Scientist: A leucine lies on a helix of the chaperone modulatory protein CbpM, from Alphaproteobacteria, with arginines to one side and acidic residues to the other. Our nanobody faces that patch.

The target sequence is: MMLETDVLAQIQGMTRTRLRICIEQEWVRPARSDRGHAFDALDVARLRLIAELTEDLQVNDDAVPIILSLVDQVHGLKRRLRLLDEAVAEQDETVRARIAEHLQTRESS

The starting binder is: QLQLVESGGGLVQAGGSMRLSCAASRNEDLFSMGWHRQAPGKQRELVAKIILRYPYYADSVKGRFTISRDNTKNTVYLQMNSLKVEDTAVYYCAALDLEHLDYYWGQGTQVTVSS

A model of the two together, with the target as the first chain:
């Protein structure tokens, strides 16, 4: 877990004002602690993405929540696909082969 | 778990050249890859990064260093020319993976520039 001062030191281009906007707009949701906001590895990765979007790629602030929402939806979908893939992997070989054949046929269409 | 594997560091004379490489352990599309460095007693600083296909450089290395990315191998390279003693540091590879929303660091490779 990193405190606000650690985040500002590690993420170039991130200002105190920008970080507080990220928290206020709920672009990141850090934990609360006795020493203020605490950021885990996922929070920090999200802040690095925001910094790269706004500071490097010049994406305006109005687009940031749209992009973050799409990233979250993609992540959610990939997690669900991973769970489905795990469930398929638990089936016997006949079922798995039929699923694989079905998918191959659809991709060729 | 994604791992970043650096190579290419070592000892070089001032004015010389060196090329660093960093390969991702899986064939994934990374949003950005880049290099940071940390000299003894100093904070880690960005050297160069490539976001998608757009390179960005610290002012101290512009014109001397070139970052490039092999889009088929998830590998990033740092070509370092006209090296100075001030470039001596441990160089760390870093990458942002949007697929898992994770940020990864390599183990670091020592670059030593002797006068």
């Amino acid at each position: 877990m990193m405190l606000e001062t650690d985040v500002l030191a590690q993420i170039q281009g991130m200002t105190r004002t920008r970080l507080r906007i990220c928290i206020e707009q709920e672009w990141v949701r850090p934990a609360r602690s006795d020493r203020g906001h605490a950021f885990d590895a996922l929070d920090v990765a999200r802040l690095r993405l925001i910094a790269e979007l706004t500071e490097d790629l010049q994406v305006n602030d109005d687009a940031v929540p749209i992009i973050l929402s799409l990233v979250d939806q993609v992540h959610g979908l990939k997690r669900r696909l991973r769970l489905l893939d795990e469930a398929v992997a638990e089936q016997d070989e006949t079922v798995r082969a039929r699923i694989a054949e079905h998918l191959q046929t659809r991709e060729s269409s | 778990q994604l791992q970043l594997v650096e190579s290419g560091g070592g000892l070089v004379q001032a004015g010389g050249s060196m090329r660093l490489s960093c390969a991702a352990s899986r064939n994934e599309d990374l949003f950005s890859m880049g290099w940071h460095r940390q000299a003894p007693g100093k904070q880690r600083e960005l050297v160069a990064k490539i976001i998608l296909r757009y390179p960005y450089y610290a002012d101290s290395v512009k014109g001397r260093f070139t970052i490039s990315r092999d889009n088929t191998k998830n590998t990033v390279y740092l070509q370092m020319n006209s090296l100075k003693v001030e470039d001596t540091a441990v160089y760390y590879c870093a990458a942002l993976d949007l697929e898992h929303l994770d940020y990864y660091w390599g183990q670091g490779t020592q670059v030593t520039v002797s006068s």

Colleague: That is the target's Leu49. All structures here are modelled, and every verdict on binding is a prediction drawn from them, not a measurement. Each candidate makes substitutions in the best binder so far, the template, and is compared with it.

Scientist: The binder's Tyr103, in CDR3, rests against the target's Arg48. What does Tyr103His do?

Colleague: It scores below the template, with no reliable placement on the target. Histidine's smaller ring may cover the arginine less well.

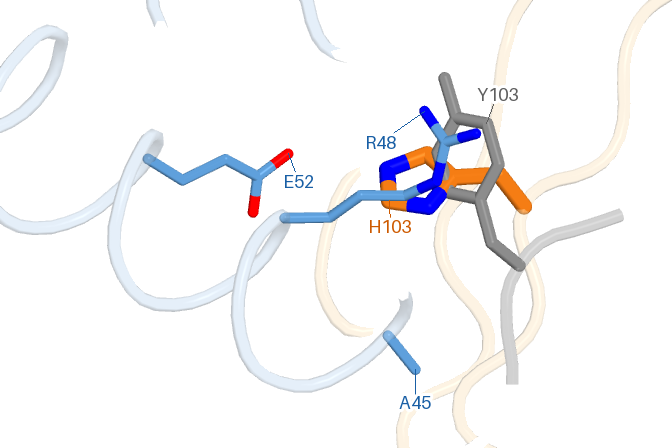
Tyr103His, with the old side chain gray, the new one orange, and target Ala45, Arg48 and Glu52 blue. In every panel, a dashed line is a polar contact in that particular model; only those that persist from model to model count as bonds in the text.

Scientist: And Ile51Val + Tyr103Leu? Ile51, in CDR2, touches the target's Glu52, Asp56 and Leu57.

Colleague: The pair is less likely to bind, by the model. Its position is uncertain, so contacts cannot tell us which substitution is responsible.

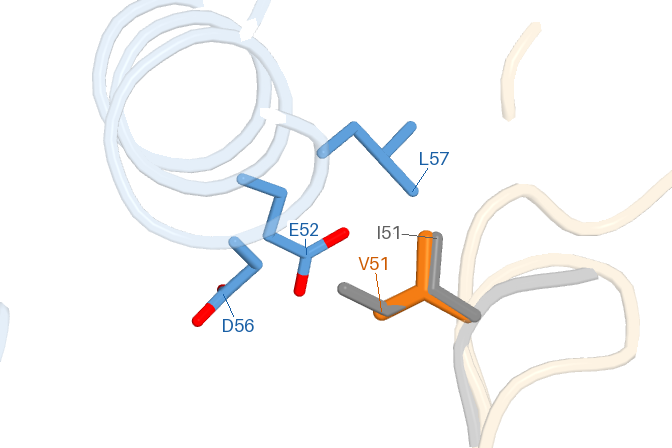
Ile51Val laid onto the template's pose, beside target Glu52, Asp56 and Leu57.

Scientist: What about Tyr56Lys + Glu99Asp + Tyr103Glu? Tyr56, in CDR2, touches the target's Asp56 and hydrogen-bonds to its backbone. Glu99, in CDR3, forms a salt bridge with the target's Lys78.

Colleague: It scores about level, so the template stays. Lys56 keeps the backbone bond, Asp99 keeps the bridge and adds a backbone hydrogen bond with the target's His75, and Glu103 pairs with the target's Arg48. Elsewhere, binder Leu46 and Leu96 reach target Gln12 and Ala45, respectively. The new polar contacts may only repay the cost of shedding water and losing aromatic rings.

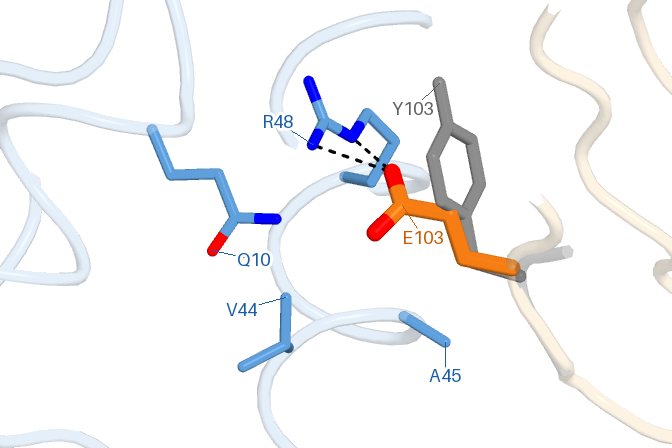
Tyr103Glu with target Gln10, Val44, Ala45 and Arg48.

Scientist: The binder's Ser32, in CDR1, hydrogen-bonds to the target's Glu52. How does Ser32Tyr + Ile51Arg + Glu99Gln fare?

Colleague: It falls below the template and has no dependable pose. Tyrosine and arginine may crowd the helix, while glutamine gives up the charge facing the target's Lys78, but these effects cannot be separated.

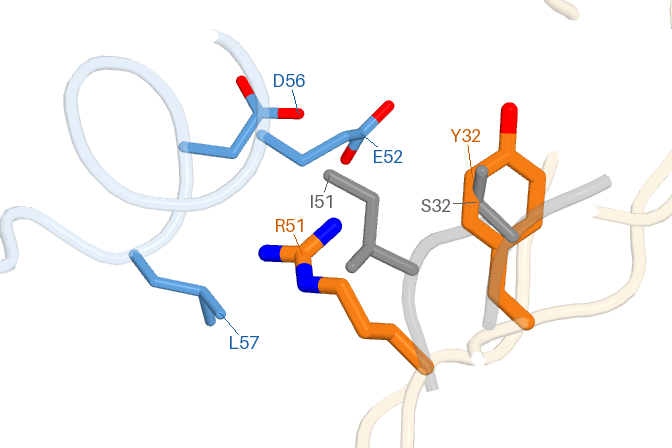
Ile51Arg and Ser32Tyr with target Glu52, Asp56 and Leu57.

Scientist: The binder's Lys49, in CDR2, makes salt bridges with the target's Glu52 and Asp56. What of Lys49Tyr + Ile51Val?

Colleague: Binding is less likely, by the model, and the arrangement is unresolved. A neutral ring probably cannot replace a positive charge between those carboxylates.

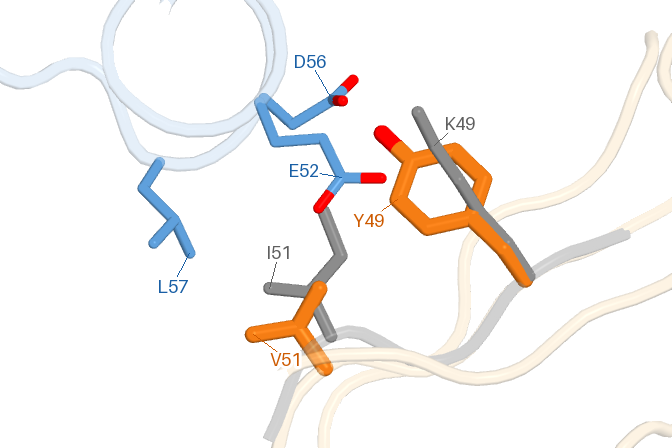
Lys49Tyr and Ile51Val laid onto the template's pose, near target Glu52, Asp56 and Leu57.

Scientist: Ser32Trp + Ile51Val + Tyr56Glu changes residues that meet the target's Glu52, Asp56 and Leu57. What happens?

Colleague: This candidate scores below the template, without a trustworthy pose. Tryptophan may be too large for serine's place, and glutamate may be repelled by the acidic patch.

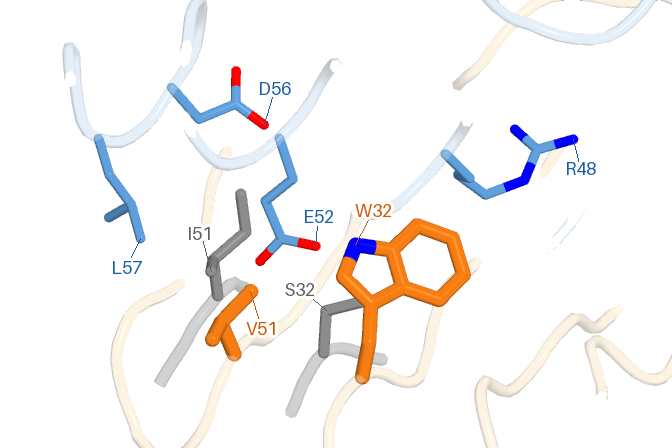
Ile51Val and Ser32Trp with target Arg48, Glu52, Asp56 and Leu57.

Scientist: The binder's Leu101, in CDR3, nestles against the target's Leu42, Arg46 and Leu49. How about Leu101Tyr?

Colleague: The model finds it less likely to bind and cannot place it securely. The longer, rigid side chain with its polar tip may fit poorly there.

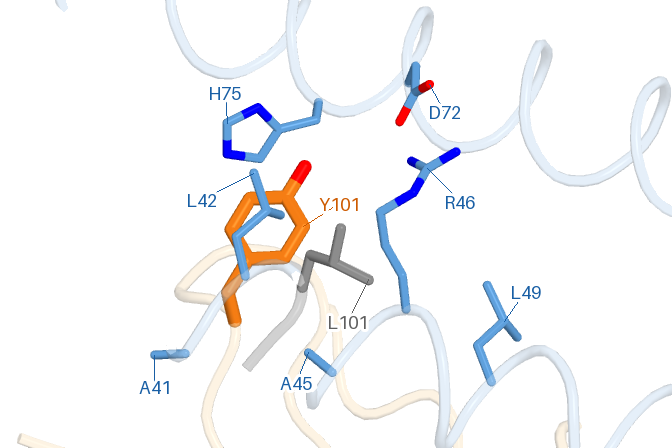
Leu101Tyr among target residues including Leu42, Ala45, Arg46 and Leu49.

Scientist: And Leu101Ile, against the same surface?

Colleague: It scores about even and is not carried forward. Isoleucine only grazes the target's Leu42, so the contacts do not explain the tie. Perhaps a modest aliphatic side chain is enough.

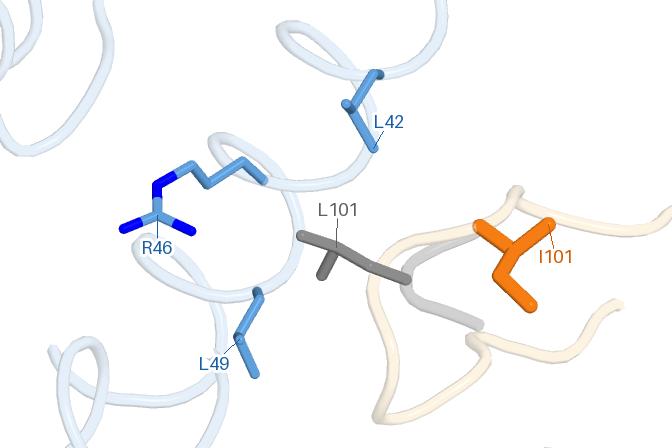
Leu101Ile with target Leu42, Arg46 and Leu49.

Scientist: What does Ile51Val do alone, where isoleucine meets the target's Glu52, Asp56 and Leu57?

Colleague: It scores above the template and replaces it. Valine keeps those contacts, while the binder's Phe31, Leu52 and Tyr54 now reach the target's Leu57. Trimming one carbon plausibly lets the loops settle closer. The earlier losses involving Val51 therefore point to its companions: Tyr103Leu, Lys49Tyr, and one or both of Ser32Trp and Tyr56Glu.

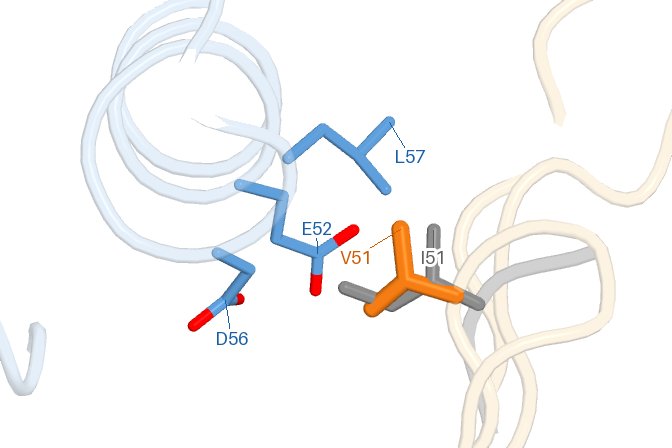
Ile51Val with target Glu52, Asp56 and Leu57.

Scientist: With Val51 in place, what about Ser32Tyr + Glu99Asp, changing the partners of the target's Glu52 and Lys78?

Colleague: It scores far below the template, and no clear pose emerges. Asp99 is tolerated in an earlier combination, so suspicion falls on the bulky tyrosine replacing a small hydrogen-bond donor.

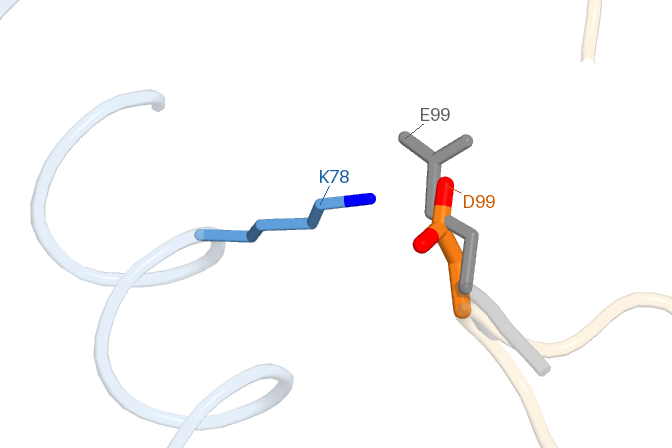
Glu99Asp laid onto the template's pose, with target Lys78.

Scientist: Ser32Pro + Tyr56Lys + Glu99Ala alters those same positions, plus the tyrosine on the target's Asp56. Where does it land?

Colleague: It is far less likely to bind, by the model, and its contacts are uncertain. Proline removes the hydroxyl and may distort CDR1, while alanine cannot form a salt bridge. Either could contribute.

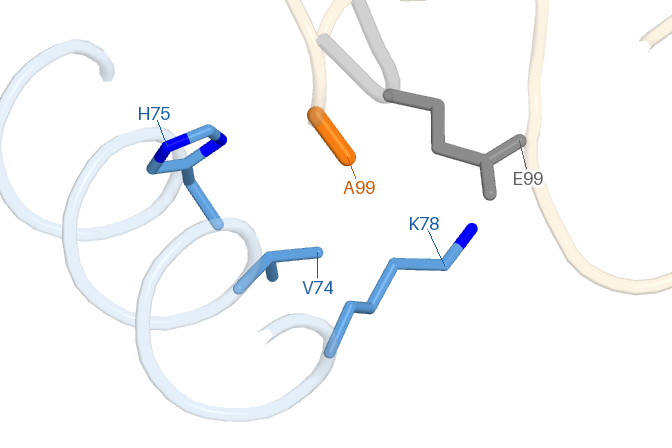
Glu99Ala with target Val74, His75 and Lys78.

Scientist: Consider Lys49Arg + Tyr56Lys + Glu99Ser. The old lysine bridges to the target's Glu52 and Asp56, the tyrosine bonds to that aspartate's backbone, and the glutamate pairs with the target's Lys78.

Colleague: This scores above the template, and all three are carried forward. Arg49 lies against the target's Glu52 and bridges to its Glu55 and Asp56. Lys56 trades the backbone bond for a bridge to Glu55 too. Ser99 still touches Lys78, without the charge pairing. Recruiting Glu55 may outweigh that loss, though this candidate alone cannot assign credit.

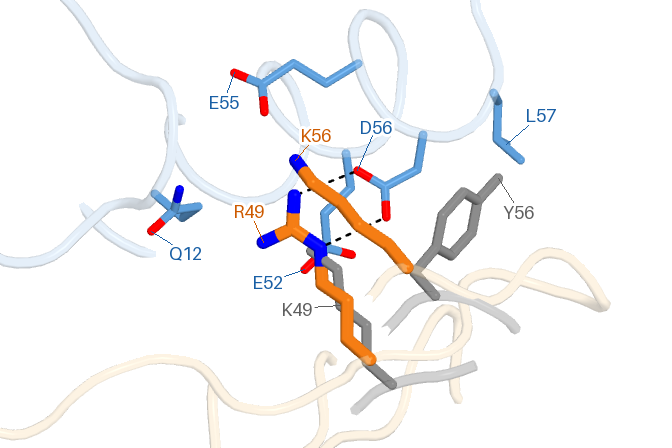
Lys49Arg and Tyr56Lys with target Gln12, Glu52, Glu55, Asp56 and Leu57.

Scientist: In the binder's CDR3, Ser99 now touches the target's Lys78, and Asp102 just brushes its Ala45. What follows from Ser99Asp + Asp102Ala?

Colleague: Binding is more likely, by the model, making this the template. Asp99 restores the bridge to Lys78, Ala102 still only brushes Ala45, and the binder's Arg49 gains packing against the target's Asp56. The restored charge pair is a plausible cause, but removing a charge beside a nonpolar alanine could also help.

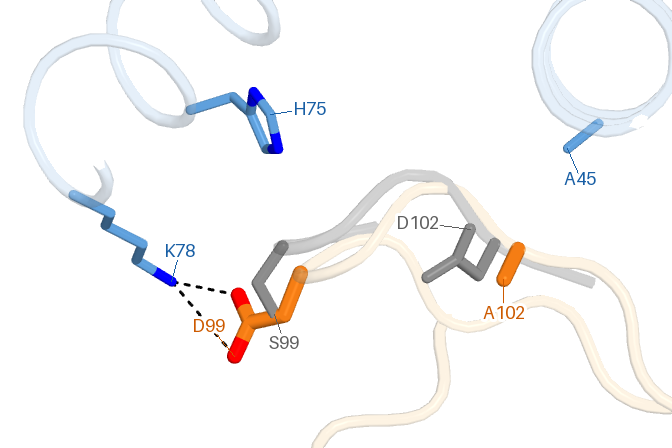
Ser99Asp and Asp102Ala with target Ala45, His75 and Lys78.

Scientist: What about Phe31Leu + Tyr54Lys + Tyr103Glu? Phe31, in CDR1, spans the target's Leu49 and Leu57. Tyr54, in CDR2, also meets Leu57, and Tyr103 lies on the target's Arg48.

Colleague: It comes in below the template. Glu103 gains a salt bridge to Arg48, which the binder's Leu96 now also touches, and Lys54 keeps contact with Leu57. But Leu31 only skims the target's Leu49 and Glu52. Lost aromatic packing seems to cost more than the bridge returns.

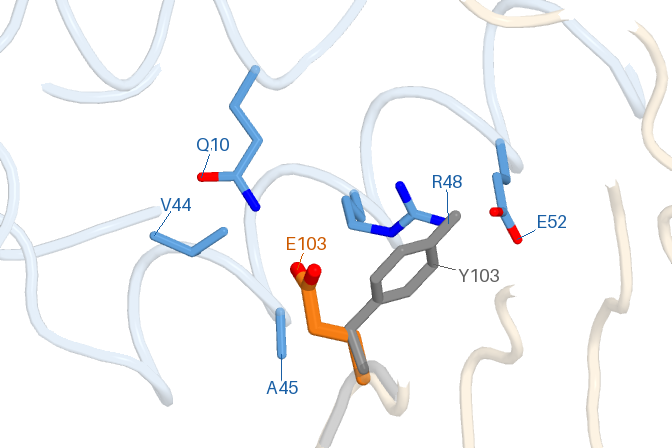
Tyr103Glu with target Gln10, Val44, Ala45, Arg48 and Glu52.

Scientist: The binder's Leu96, in CDR3, also sits on the target's Leu49. How does Phe31Gln + Tyr54Pro + Leu96His compare?

Colleague: It scores far below the template, with no settled placement. Polar side chains probably cover the target's leucines poorly, and proline may reshape CDR2.

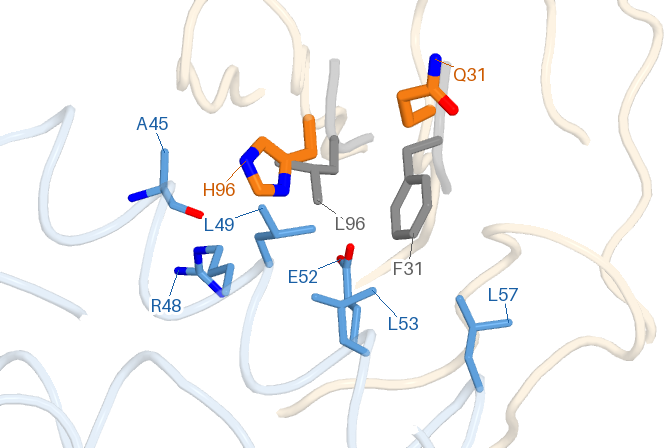
Leu96His and Phe31Gln among target residues including Leu49, Leu53 and Leu57.

Scientist: And Ser32Arg + Leu96Val, where serine bonds to the target's Glu52 and leucine meets its Leu49?

Colleague: By the model, it is far less likely to bind, and its geometry is unreliable. Arginine complements Glu52 in charge but may not fit, while the shorter valine may fall short of Leu49.

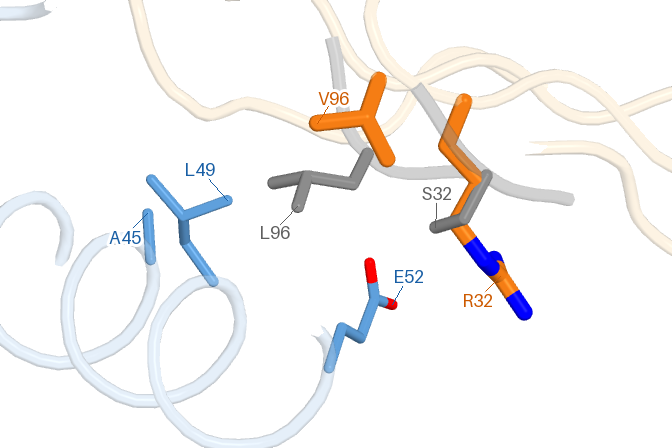
Ser32Arg and Leu96Val with target Ala45, Leu49 and Glu52.

Scientist: The binder's Arg49 lies against the target's Glu52 and bridges to its Glu55 and Asp56. What does Arg49Lys do?

Colleague: It scores below the template, so arginine stays. Lys49 bridges to Glu52 and Asp56, while the binder's Lys56 loses its bridge to Glu55 and bonds to the backbone of the target's Asp56. The charge is unchanged, so arginine's reach and broad guanidinium group probably make the difference.

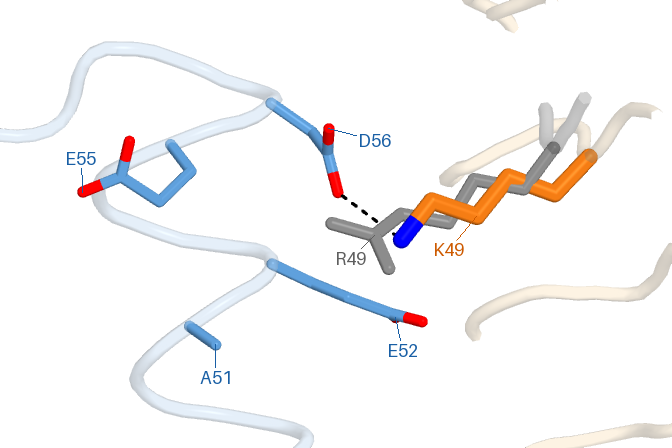
Arg49Lys with target Ala51, Glu52, Glu55 and Asp56.

Scientist: Which design is best overall?

Colleague: The one carrying Lys49Arg + Ile51Val + Tyr56Lys + Glu99Asp + Asp102Ala. It scores far above the start, with a confidently predicted interface.

Its sequence is: QLQLVESGGGLVQAGGSMRLSCAASRNEDLFSMGWHRQAPGKQRELVARIVLRYPKYADSVKGRFTISRDNTKNTVYLQMNSLKVEDTAVYYCAALDLDHLAYYWGQGTQVTVSS

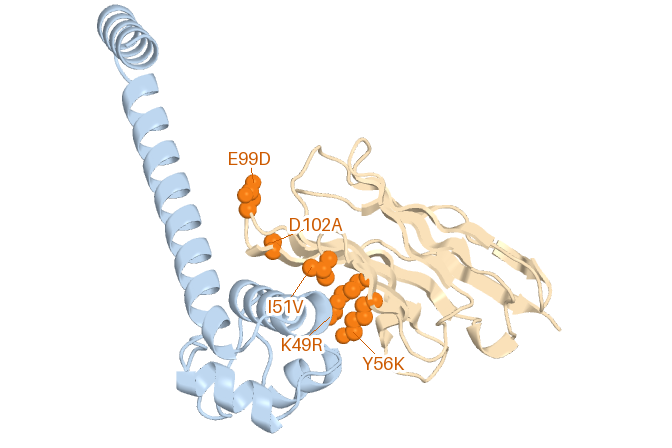
The final complex, with the target pale blue, the binder pale orange and side chains that differ from the start as orange spheres.

Scientist: So what does this target want from a binder?

Colleague: The predictions favor a hydrophobic center flanked by matching charges. The binder's Phe31, Leu96 and Leu98 cover the target's Leu49, while Phe31, Tyr54 and a compact Val51 gather around the target's Leu57. Binder position 101, beside the target's Leu42, suits leucine or isoleucine. Against the target's Arg48, Tyr103 is preferred to histidine or leucine.

For the target's acidic Glu52, Glu55 and Asp56, they favor arginine over lysine at binder position 49, accompanied by Lys56, with a small Ser32 hydrogen-bonding to Glu52. The binder's Asp99 supplies the opposite charge for the target's Lys78.

They argue against tyrosine at binder positions 49 and 101, and against shrinking Phe31 and Leu96 or making them polar, though those two change only in combinations. The same caveat applies to Ser32, but every candidate that replaces it, with a bulky residue or proline, scores below its template.